# Reading an acetyltransferase surface with one nanobody loop

The target is an N-acetyltransferase from Nocardioides, possibly just one domain of it. The binder is a nanobody, a single antibody domain that recognizes its target mainly through three loops, CDR1 to CDR3. Residues are numbered sequentially along each chain shown.

Target, N-acetyltransferase: MSEQVDVELDEARQRFVVTVDGVRAGYAGYELDGAVATLAVTVVDPAFGGRGLATRLADAAFEHARTSGWSVVPACSFMAAHVDKHPELADLVAR

Starting nanobody, the first parent: QVQLVESGGGSVQAGGSLRLSCAASGNTLSNYGMGWFRQAPGKEREGVAALNANGSSTYYADSVKGRFTVSLDNAKNTVYLQMNSLKPEDTALYYCAADPFLAILLSSRDYRYEYWGQGTQVTVSA

Here is the predicted structure of the unmutated complex.
């Protein structure tokens, strides 16, 4: 059976959530101050580890930042490393 | 998908103790991160204590650290807040909250929690 991975924005709880076949698998939480989004936490359930889900969360968060005019503070270790690997995201990073 | 009911509130003199209970129905709390919050009149709601689903991580606000203890009883599907050495400034409406995405990594931020109880009043007199 193919896995269906979905990432959705839960704006009320300020997080991007990832599900696998409808089962909660992780989230990336942010703190929004004006147009500056601090990505301070990235969590993937260990039962779903090794599937690139944290990367899916990062991709969704930075895509949303670009379309919404946010600048990003990559405050957790995963997000900081993600930006280092993807120089095209540098223009979204807040000072 | 979970309903939460707080109990155990009441009036107590400073220095006293109370234990709040948060009973859950509709789902097991082992699938949720849980938190205790309080709101005094005229103040913003603040996080008091929290734990992740297996209890391996806990949070306490600095104002209650060393005096309050959060715990989980899976058999009764209930979270407790033991409050010792109570002070008048602990007077507030106390809420329990739960969220399935906080089952692994807890949060002290109230907006992260989807499910809320109706609250139980704690009044501490001088």
């Amino acid at each position: 059976m193919s896995e269906q991975v979905d990432v959705e924005l839960d704006e009320a709880r300020q997080r991007f959530v990832v599900t696998v076949d409808g089962v909660r698998a992780g989230y990336a939480g942010y703190e929004l101050d004006g147009a500056v989004a601090t990505l301070a936490v990235t969590v993937v359930d260990p039962a779903f580890g090794g599937r690139g889900l944290a990367t899916r969360l990062a991709d969704a968060a930075f895509e949303h930042a670009r379309t919404s005019g946010w600048s990003v503070v990559p405050a957790c270790s995963f997000m900081a490393a993600h930006v280092d690997k993807h120089p095209e995201l540098a223009d979204l990073v807040a000072r | 998908q979970v309903q939460l009911v707080e109990s155990g509130g009441g009036s107590v003199q400073a220095g006293g103790s109370l234990r709040l209970s948060c009973a859950a129905s509709g789902n097991t709390l082992s699938n949720y991160g849980m938190g205790w919050f309080r709101q005094a009149p005229g103040k913003e709601r603040e996080g008091v204590a929290a734990l992740n689903a297996n209890g391996s991580s806990t949070y306490y606000a600095d104002s209650v650290k060393g005096r309050f203890t959060v715990s989980l009883d899976n058999a009764k599907n209930t979270v407790y807040l033991q409050m010792n050495s109570l002070k008048p400034e602990d007077t507030a409406l106390y809420y329990c909250a739960a969220d399935p995405f906080l089952a692994i990594l807890l949060s002290s931020r109230d907006y992260r929690y989807e499910y809320w109880g109706q609250g139980t009043q704690v009044t501490v007199s001088a």

All the structures and outcomes below are computed, not measured, and whether any of these designs really binds is unknown.

The modelled site is a patch of neighboring target strands and the loops beside them. It offers positive charge at Arg13, Arg15 and Arg24, negative charge at Glu31 and Asp45, and greasy surface at Val17, Tyr27, Val41 and Val43. The nanobody meets it almost entirely with CDR3. There, Asp99 pairs with target Arg15, while Arg109 and Arg112 both form salt bridges with target Glu31. Between these charged ends, Phe101, Ile104 and Leu105 cover the greasy middle.

Each mutant below is compared with the parent, the best design so far.

## 1. Ile104Ser/Tyr111Phe/Arg112Ile

With the Ile104Ser/Tyr111Phe/Arg112Ile mutant, does the binder become less sticky toward the target? Yes, it is predicted to be far less sticky, and the parent stays.

All three positions are in CDR3. In the parent, Ile104 packs on target Val43 and Asp45, and Tyr111 packs on Arg13 and Gln14 while hydrogen-bonding to Glu31. Arg112 does the most: its side chain bonds to the backbone of Arg13, Gln14 and Tyr30 and forms a salt bridge with Glu31. The model finds no dependable placement for the mutant. A likely contributor is Ile112, which has no charge to offer Glu31, but the three mutations can't be separated.

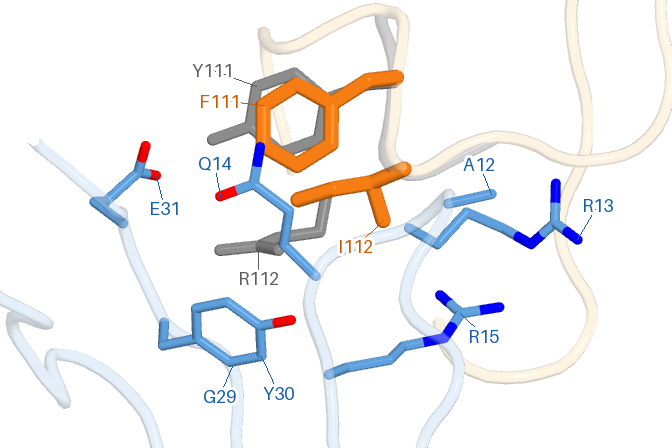
Arg112Ile and Tyr111Phe laid onto the parent's pose, near target Arg13, Gln14, Tyr30 and Glu31; the old side chains are gray, the new ones orange and the target's residues blue. Dashes in these pictures mark polar contacts in a single prediction; the description keeps to bonds found in a majority of the models.

## 2. Tyr111His/Arg112His

Assume Tyr111His and Arg112His are introduced together. Is binding to the target predicted to drop? Yes, by a large margin, so the parent is unchanged.

The same two neighbors at the end of CDR3 are replaced, and again the predicted complex has no settled arrangement. In the parent, Tyr111 lies against target Arg13 and Gln14, and Arg112 holds Glu31 and several backbone groups. Histidine is mostly uncharged at neutral pH, so His112 is probably a weak partner for Glu31. How much His111 adds to the damage is not clear.

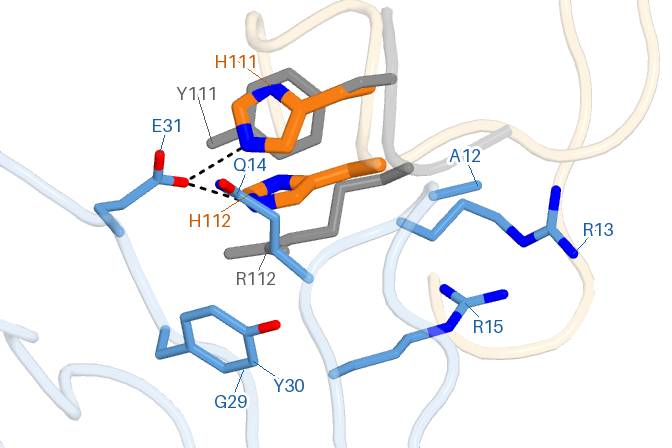
Arg112His and Tyr111His near target Arg13, Gln14, Tyr30 and Glu31.

## 3. Leu105Tyr/Tyr113Phe

True or false: the Leu105Tyr/Tyr113Phe mutant would outperform the parent in binding the target. False, it is predicted to underperform, though the drop is less severe than a collapse. The parent carries on.

Leu105 sits mid-CDR3, packing on target Val41 and Val43, and its backbone hydrogen-bonds to Tyr27. Tyr113, near the loop's end, only grazes Arg13. The mutant's pose is too uncertain to read new contacts from. Tyrosine is larger and more polar than leucine, so it may suit the two valines poorly. With so little contact at 113, that position is the less obvious suspect, but it isn't cleared.

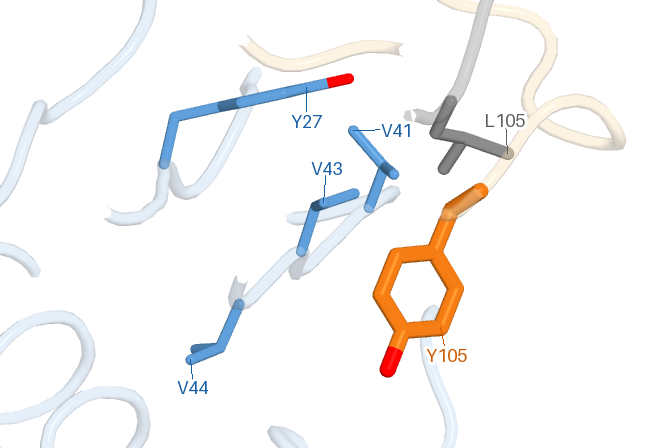
Leu105Tyr near target Tyr27, Val41, Val43 and Val44.

## 4. Asn31Lys/Glu114Pro

Describe the change in predicted affinity resulting from Asn31Lys/Glu114Pro. Predicted affinity falls sharply, and neither mutation is kept.

Asn31, in CDR1, has no lasting contact with the target in the parent. Glu114, at the far end of CDR3, packs on target Arg13. With both changed, the model can no longer place the binder reliably. Proline is rigid, so Pro114 may disturb the shape of the loop as well as remove the glutamate. That is only an inference, since Lys31 arrives at the same time.

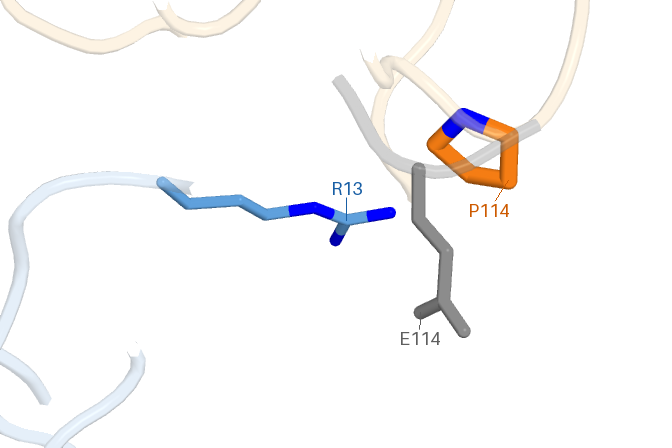
Glu114Pro near target Arg13.

## 5. Asn52Thr/Tyr111His/Arg112Gln

With the Asn52Thr/Tyr111His/Arg112Gln mutant, does the binder become less sticky toward the target? Yes, the prediction is much less sticky, and the parent survives again.

Asn52 is in CDR2 and has no steady contact to lose. The other two mutations fall where CDR3 meets target Arg13, Gln14 and Glu31. Gln112 can still hydrogen-bond but has no charge for a salt bridge, and His111 is a smaller, more polar ring than the tyrosine it replaces. Either could contribute to the loss of a clear binding pose, and the mutant does not say which matters more.

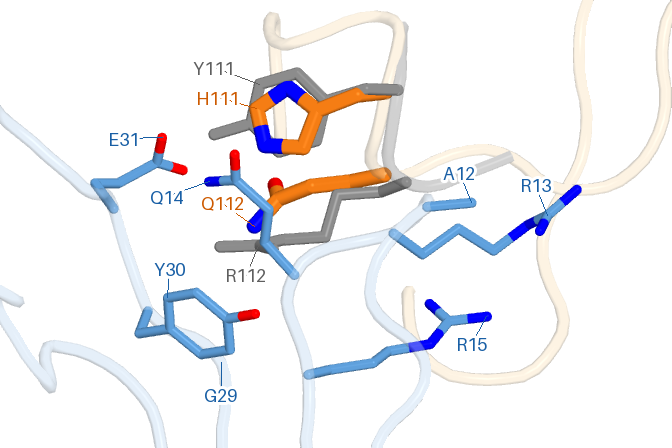
Arg112Gln and Tyr111His near target Arg13, Gln14, Tyr30 and Glu31.

## 6. Asp99Tyr/Tyr111Trp

Assume Asp99Tyr/Tyr111Trp is introduced. Is binding to the target predicted to drop? Yes, heavily, and the parent stays in place.

These mutations lie toward opposite ends of CDR3. Asp99 forms a salt bridge with target Arg15 in the parent, and Tyr111 packs on Arg13 and Gln14 and bonds to Glu31. The mutant gives no trustworthy pose. Tyr99 is neutral, so the attraction to Arg15 is gone, which may explain part of the fall. Trp111 keeps an aromatic ring but a bulkier one, and its share of the blame is unknown.

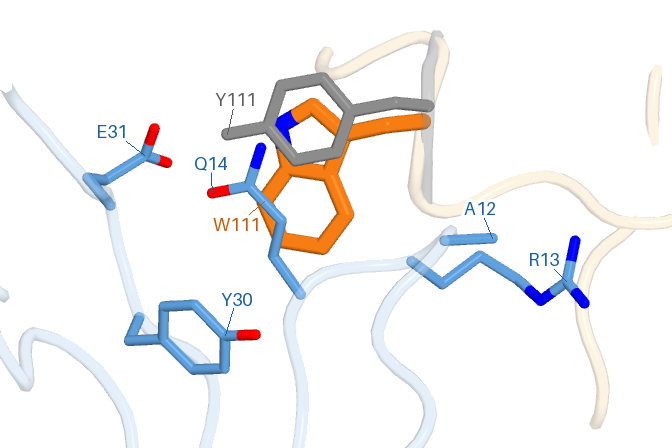
Tyr111Trp laid onto the parent's pose, near target Arg13, Gln14, Tyr30 and Glu31.

## 7. Pro100Gln/Arg112Asp

True or false: the Pro100Gln/Arg112Asp mutant would outperform the parent in binding the target. False, it is predicted to do far worse, and the parent is retained.

Pro100 sits early in CDR3, where its backbone hydrogen-bonds to target Arg24. Arg112 is the residue that pairs with Glu31. Asp112 reverses that charge, setting a negative side chain where the parent has a positive one facing a negative target residue. Repulsion is a plausible reason for the missing pose, although Gln100 could also be at fault.

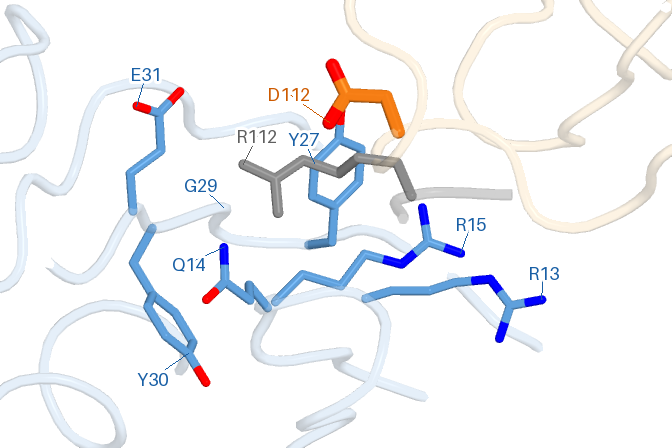
Arg112Asp near target Arg13, Gln14, Tyr30 and Glu31.

## 8. Pro100Met/Tyr113Ser

Describe the change in predicted affinity resulting from Pro100Met/Tyr113Ser. Predicted affinity falls by a large amount, so both mutations are dropped.

The parent's contacts hardly foretell this. The bond from position 100 to target Arg24 comes from the backbone, which methionine also has, and Tyr113 only brushes Arg13. Even so, the model loses its grip on the complex. Perhaps the rigid proline helps hold the loop in shape and flexible methionine does not, but the contacts cannot confirm it.

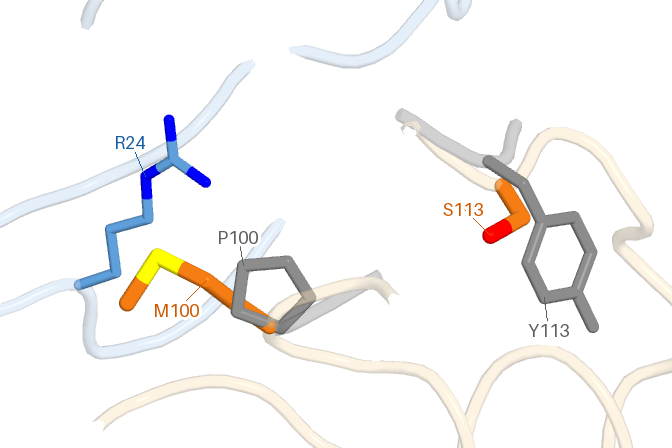
Pro100Met and Tyr113Ser, with target Arg24 drawn.

## 9. Phe101Trp/Ile104Trp

With the Phe101Trp/Ile104Trp mutant, does the binder become less sticky toward the target? No, it is predicted to become stickier, and this mutant becomes the new parent.

Both residues face the middle of the site from CDR3. Phe101 packs on target Arg15, Val17, Arg24 and Tyr27; Trp101 keeps all four and adds Thr19 and Gly26. Ile104 touches only Val43 and Asp45, whereas Trp104 keeps those and also covers Arg24, Ala25, Gly26 and Tyr27. The larger aromatic surface probably drives the gain, though the pair was never split.

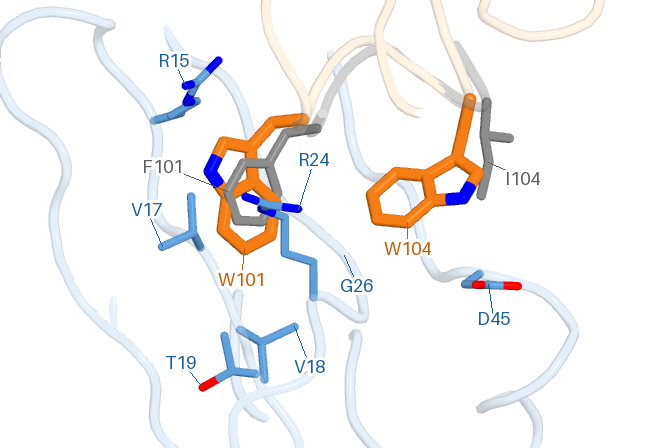
Phe101Trp and Ile104Trp near target Arg15, Val17, Thr19, Arg24, Gly26 and Asp45.

## 10. Met34Val/Leu105Val/Tyr111Phe

Assume Met34Val/Leu105Val/Tyr111Phe is introduced into the tryptophan-bearing parent. Is binding to the target predicted to drop? No, it is predicted to rise, and all three mutations are carried forward.

Met34, in CDR1, touches nothing steadily before or after. Val105 still packs on target Val41 and Val43, although the backbone hydrogen bond to Tyr27 disappears. In this parent Tyr111 packs only on Gln14, while Phe111 packs on Arg13 as well. Next door, Arg112 regains a salt bridge with Glu31 that the parent lacked. A greasier ring at 111 may suit this spot, but credit belongs to the trio.

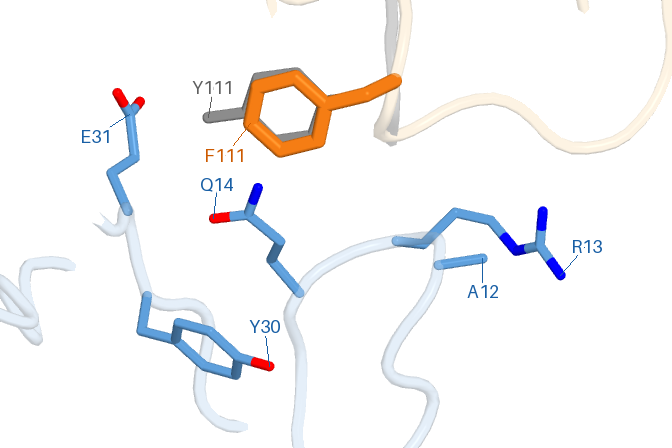
Tyr111Phe near target Arg13, Gln14, Tyr30 and Glu31.

## 11. Arg109Lys/Arg112Met

True or false: the Arg109Lys/Arg112Met mutant would outperform the parent in binding the target. False, it is predicted to fall far behind, and the parent is kept.

Both arginines form salt bridges with target Glu31, and Arg112 also bonds to the backbone of Arg13, Gln14 and Tyr30. Lys109 keeps the positive charge, but Met112 has none and cannot replace those polar contacts. That loss is a reasonable explanation for the unreliable pose, with the effect of Lys109 left open.

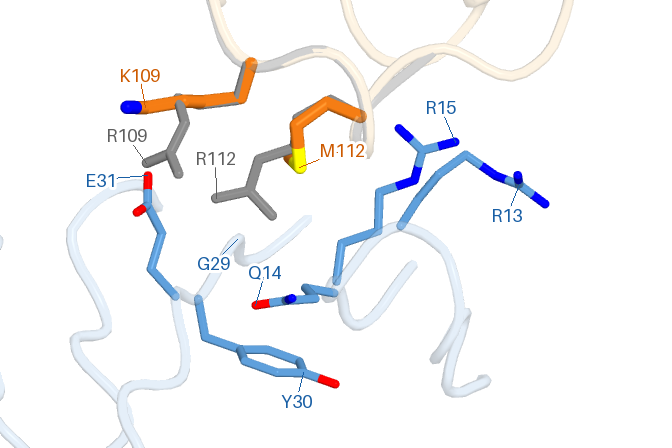
Arg112Met and Arg109Lys laid onto the parent's pose, near target Arg13, Gln14, Arg15, Tyr30 and Glu31.

## 12. Trp101Phe/Phe111Tyr

Describe the change in predicted affinity resulting from Trp101Phe/Phe111Tyr, which restores the starting residue at both positions. Predicted affinity falls, plainly but not drastically, and the parent keeps its Trp101 and Phe111.

This time the pose holds. Phe101 touches the same target residues as Trp101 did: Arg15, Val17, Arg24, Gly26 and Tyr27. Tyr111 still packs on Arg13 and Gln14. The losses appear at their neighbors, as Trp104 no longer packs on Arg24 or Tyr27 and Arg112 gives up its salt bridge with Glu31. The smaller ring at 101 may support the interface less well, but the two mutations remain entangled.

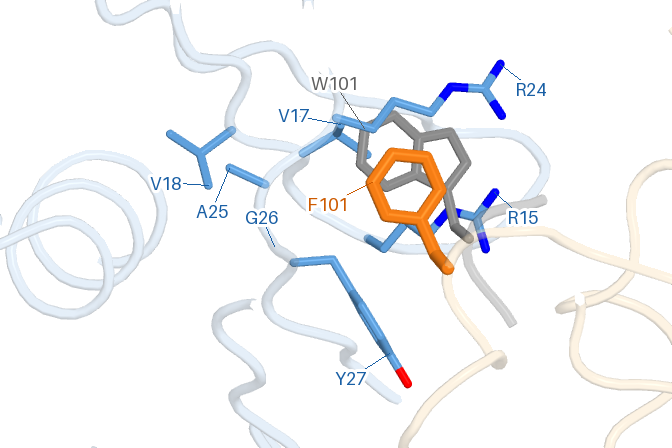
Trp101Phe near target Arg15, Val17, Arg24, Gly26 and Tyr27.

## 13. Asn31Thr/Ala103Lys

With the Asn31Thr/Ala103Lys mutant, does the binder become less sticky toward the target? No, the model expects it to be stickier, and both mutations join the parent.

The contacts do not explain why. Asn31, in CDR1, just grazes target Arg24, and Thr31 loses even that. Position 103, in CDR3, has no steady contact as alanine or as lysine. The benefit is best treated as an unexplained prediction for the pair.

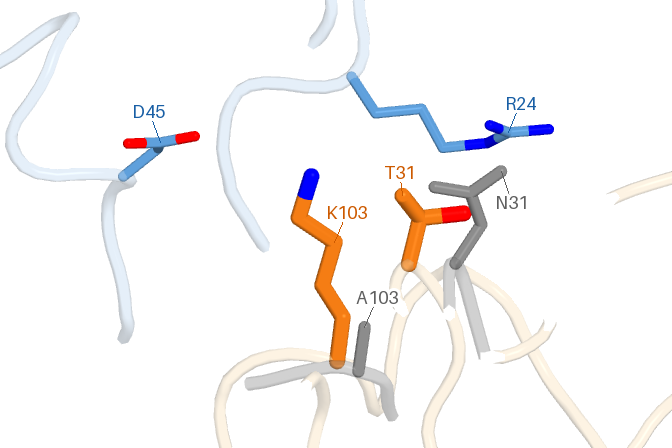
Asn31Thr and Ala103Lys, with target Arg24 and Asp45 drawn.

## 14. Phe111Arg/Arg112Gln

Assume Phe111Arg/Arg112Gln is introduced. Is binding to the target predicted to drop? Yes, by a wide margin, so the parent stands.

Arg111 looks useful on paper: it gains a salt bridge with target Glu31 and a hydrogen bond to Gln14. But it no longer packs on Arg13, and Gln112 keeps only its backbone bond to Arg15, losing the salt bridge and the side-chain bonds to the target's backbone. Val105 also loses contact with Val41. Swapping a greasy ring for a charged chain at 111 may be costly, and the new salt bridge evidently doesn't compensate.

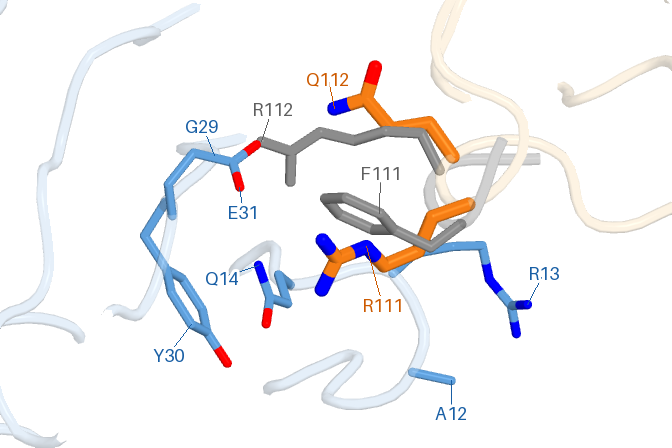
Arg112Gln and Phe111Arg near target Arg13, Gln14, Tyr30 and Glu31.

## 15. Leu106Pro/Arg109Lys/Glu114Lys

True or false: the Leu106Pro/Arg109Lys/Glu114Lys mutant would outperform the parent in binding the target. False, it is predicted to be much weaker, and none of the three is kept.

Leu106 has no steady target contact, Arg109 pairs with Glu31, and Glu114 packs on Arg13. The model cannot settle on a pose for the mutant. A rigid proline in the middle of CDR3 may upset the loop even at a position that touches nothing, but the two lysines prevent a firm conclusion.

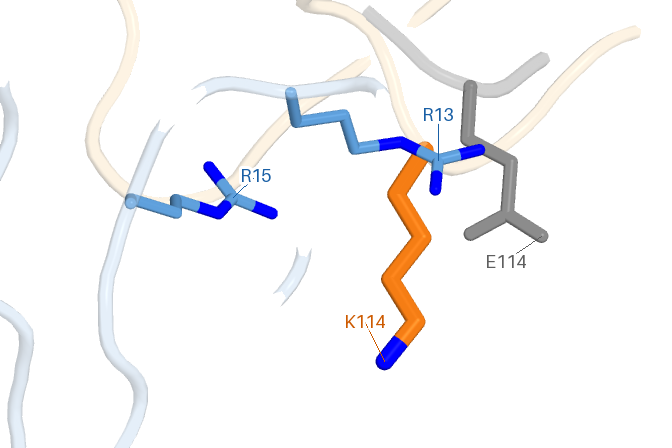
Glu114Lys near target Arg13 and Arg15.

## 16. Arg112Gln/Glu114Lys

Describe the change in predicted affinity resulting from Arg112Gln/Glu114Lys. Predicted affinity holds about steady, and with no gain to carry forward, the parent remains.

Gln112 again keeps the backbone bond to target Arg15 but loses the salt bridge with Glu31 and the side-chain bonds to the target's backbone. Lys114 still packs on Arg13, despite the like charges. Elsewhere, Trp104 gains a hydrogen bond to Asp45, while Trp101 loses Tyr27 and Val105 loses Val41. Those shifts may roughly cancel. In this pairing, at least, losing Arg112 is predicted to be affordable.

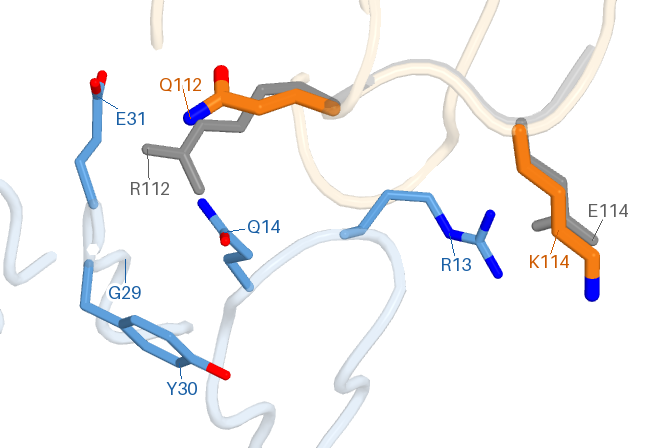
Arg112Gln and Glu114Lys near target Arg13, Gln14, Tyr30 and Glu31.

## The design that comes out on top

The best design is the parent left standing: the starting nanobody plus Phe101Trp, Ile104Trp, Met34Val, Leu105Val, Tyr111Phe, Asn31Thr and Ala103Lys. It is predicted to bind far better than the start, with a confidently modelled interface.

Final nanobody: QVQLVESGGGSVQAGGSLRLSCAASGNTLSTYGVGWFRQAPGKEREGVAALNANGSSTYYADSVKGRFTVSLDNAKNTVYLQMNSLKPEDTALYYCAADPWLKWVLSSRDFRYEYWGQGTQVTVSA

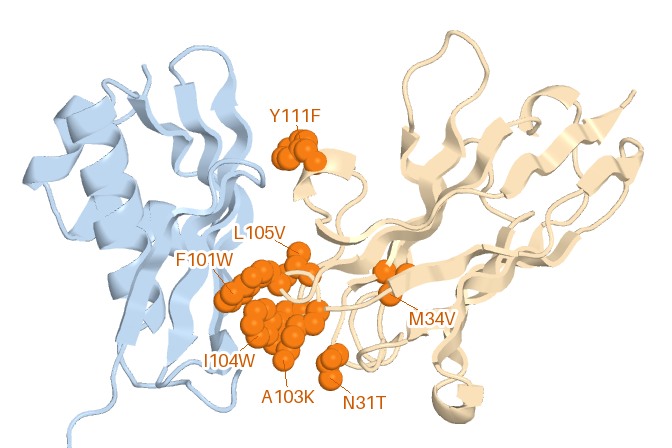
The whole final complex, with the target in pale blue, the binder in pale orange and the side chains that differ from the start as orange spheres.

## What this target wants from a binder

The predictions favor a CDR3 with a broad aromatic center and charges matched at its edges. At 101 and 104, tryptophan is the best choice seen, spreading over the target's Arg24 to Tyr27 strand and reaching Val17 and Val43. At 105, a compact greasy residue such as valine suits Val41 and Val43, while tyrosine appears in a weaker mutant. At 111, phenylalanine belongs to the best design; histidine, tryptophan and arginine all appear in mutants that fall badly, though never alone.

For charge, the safest course is to keep Asp99 facing target Arg15, and Arg109 and Arg112 facing Glu31. Arg112 deserves a caveat: most of its replacements accompany large losses, yet glutamine alongside Lys114 breaks even. Glu114 likewise looks helpful rather than proven essential.

The main things to avoid are a negative charge opposite Glu31, new prolines within CDR3, and replacing Pro100, whose two substitutions both coincide with steep predicted losses. Most mutations were tested in company, so these are leanings rather than rules. The gain with Thr31 and Lys103 is a reminder that visible contacts don't account for everything.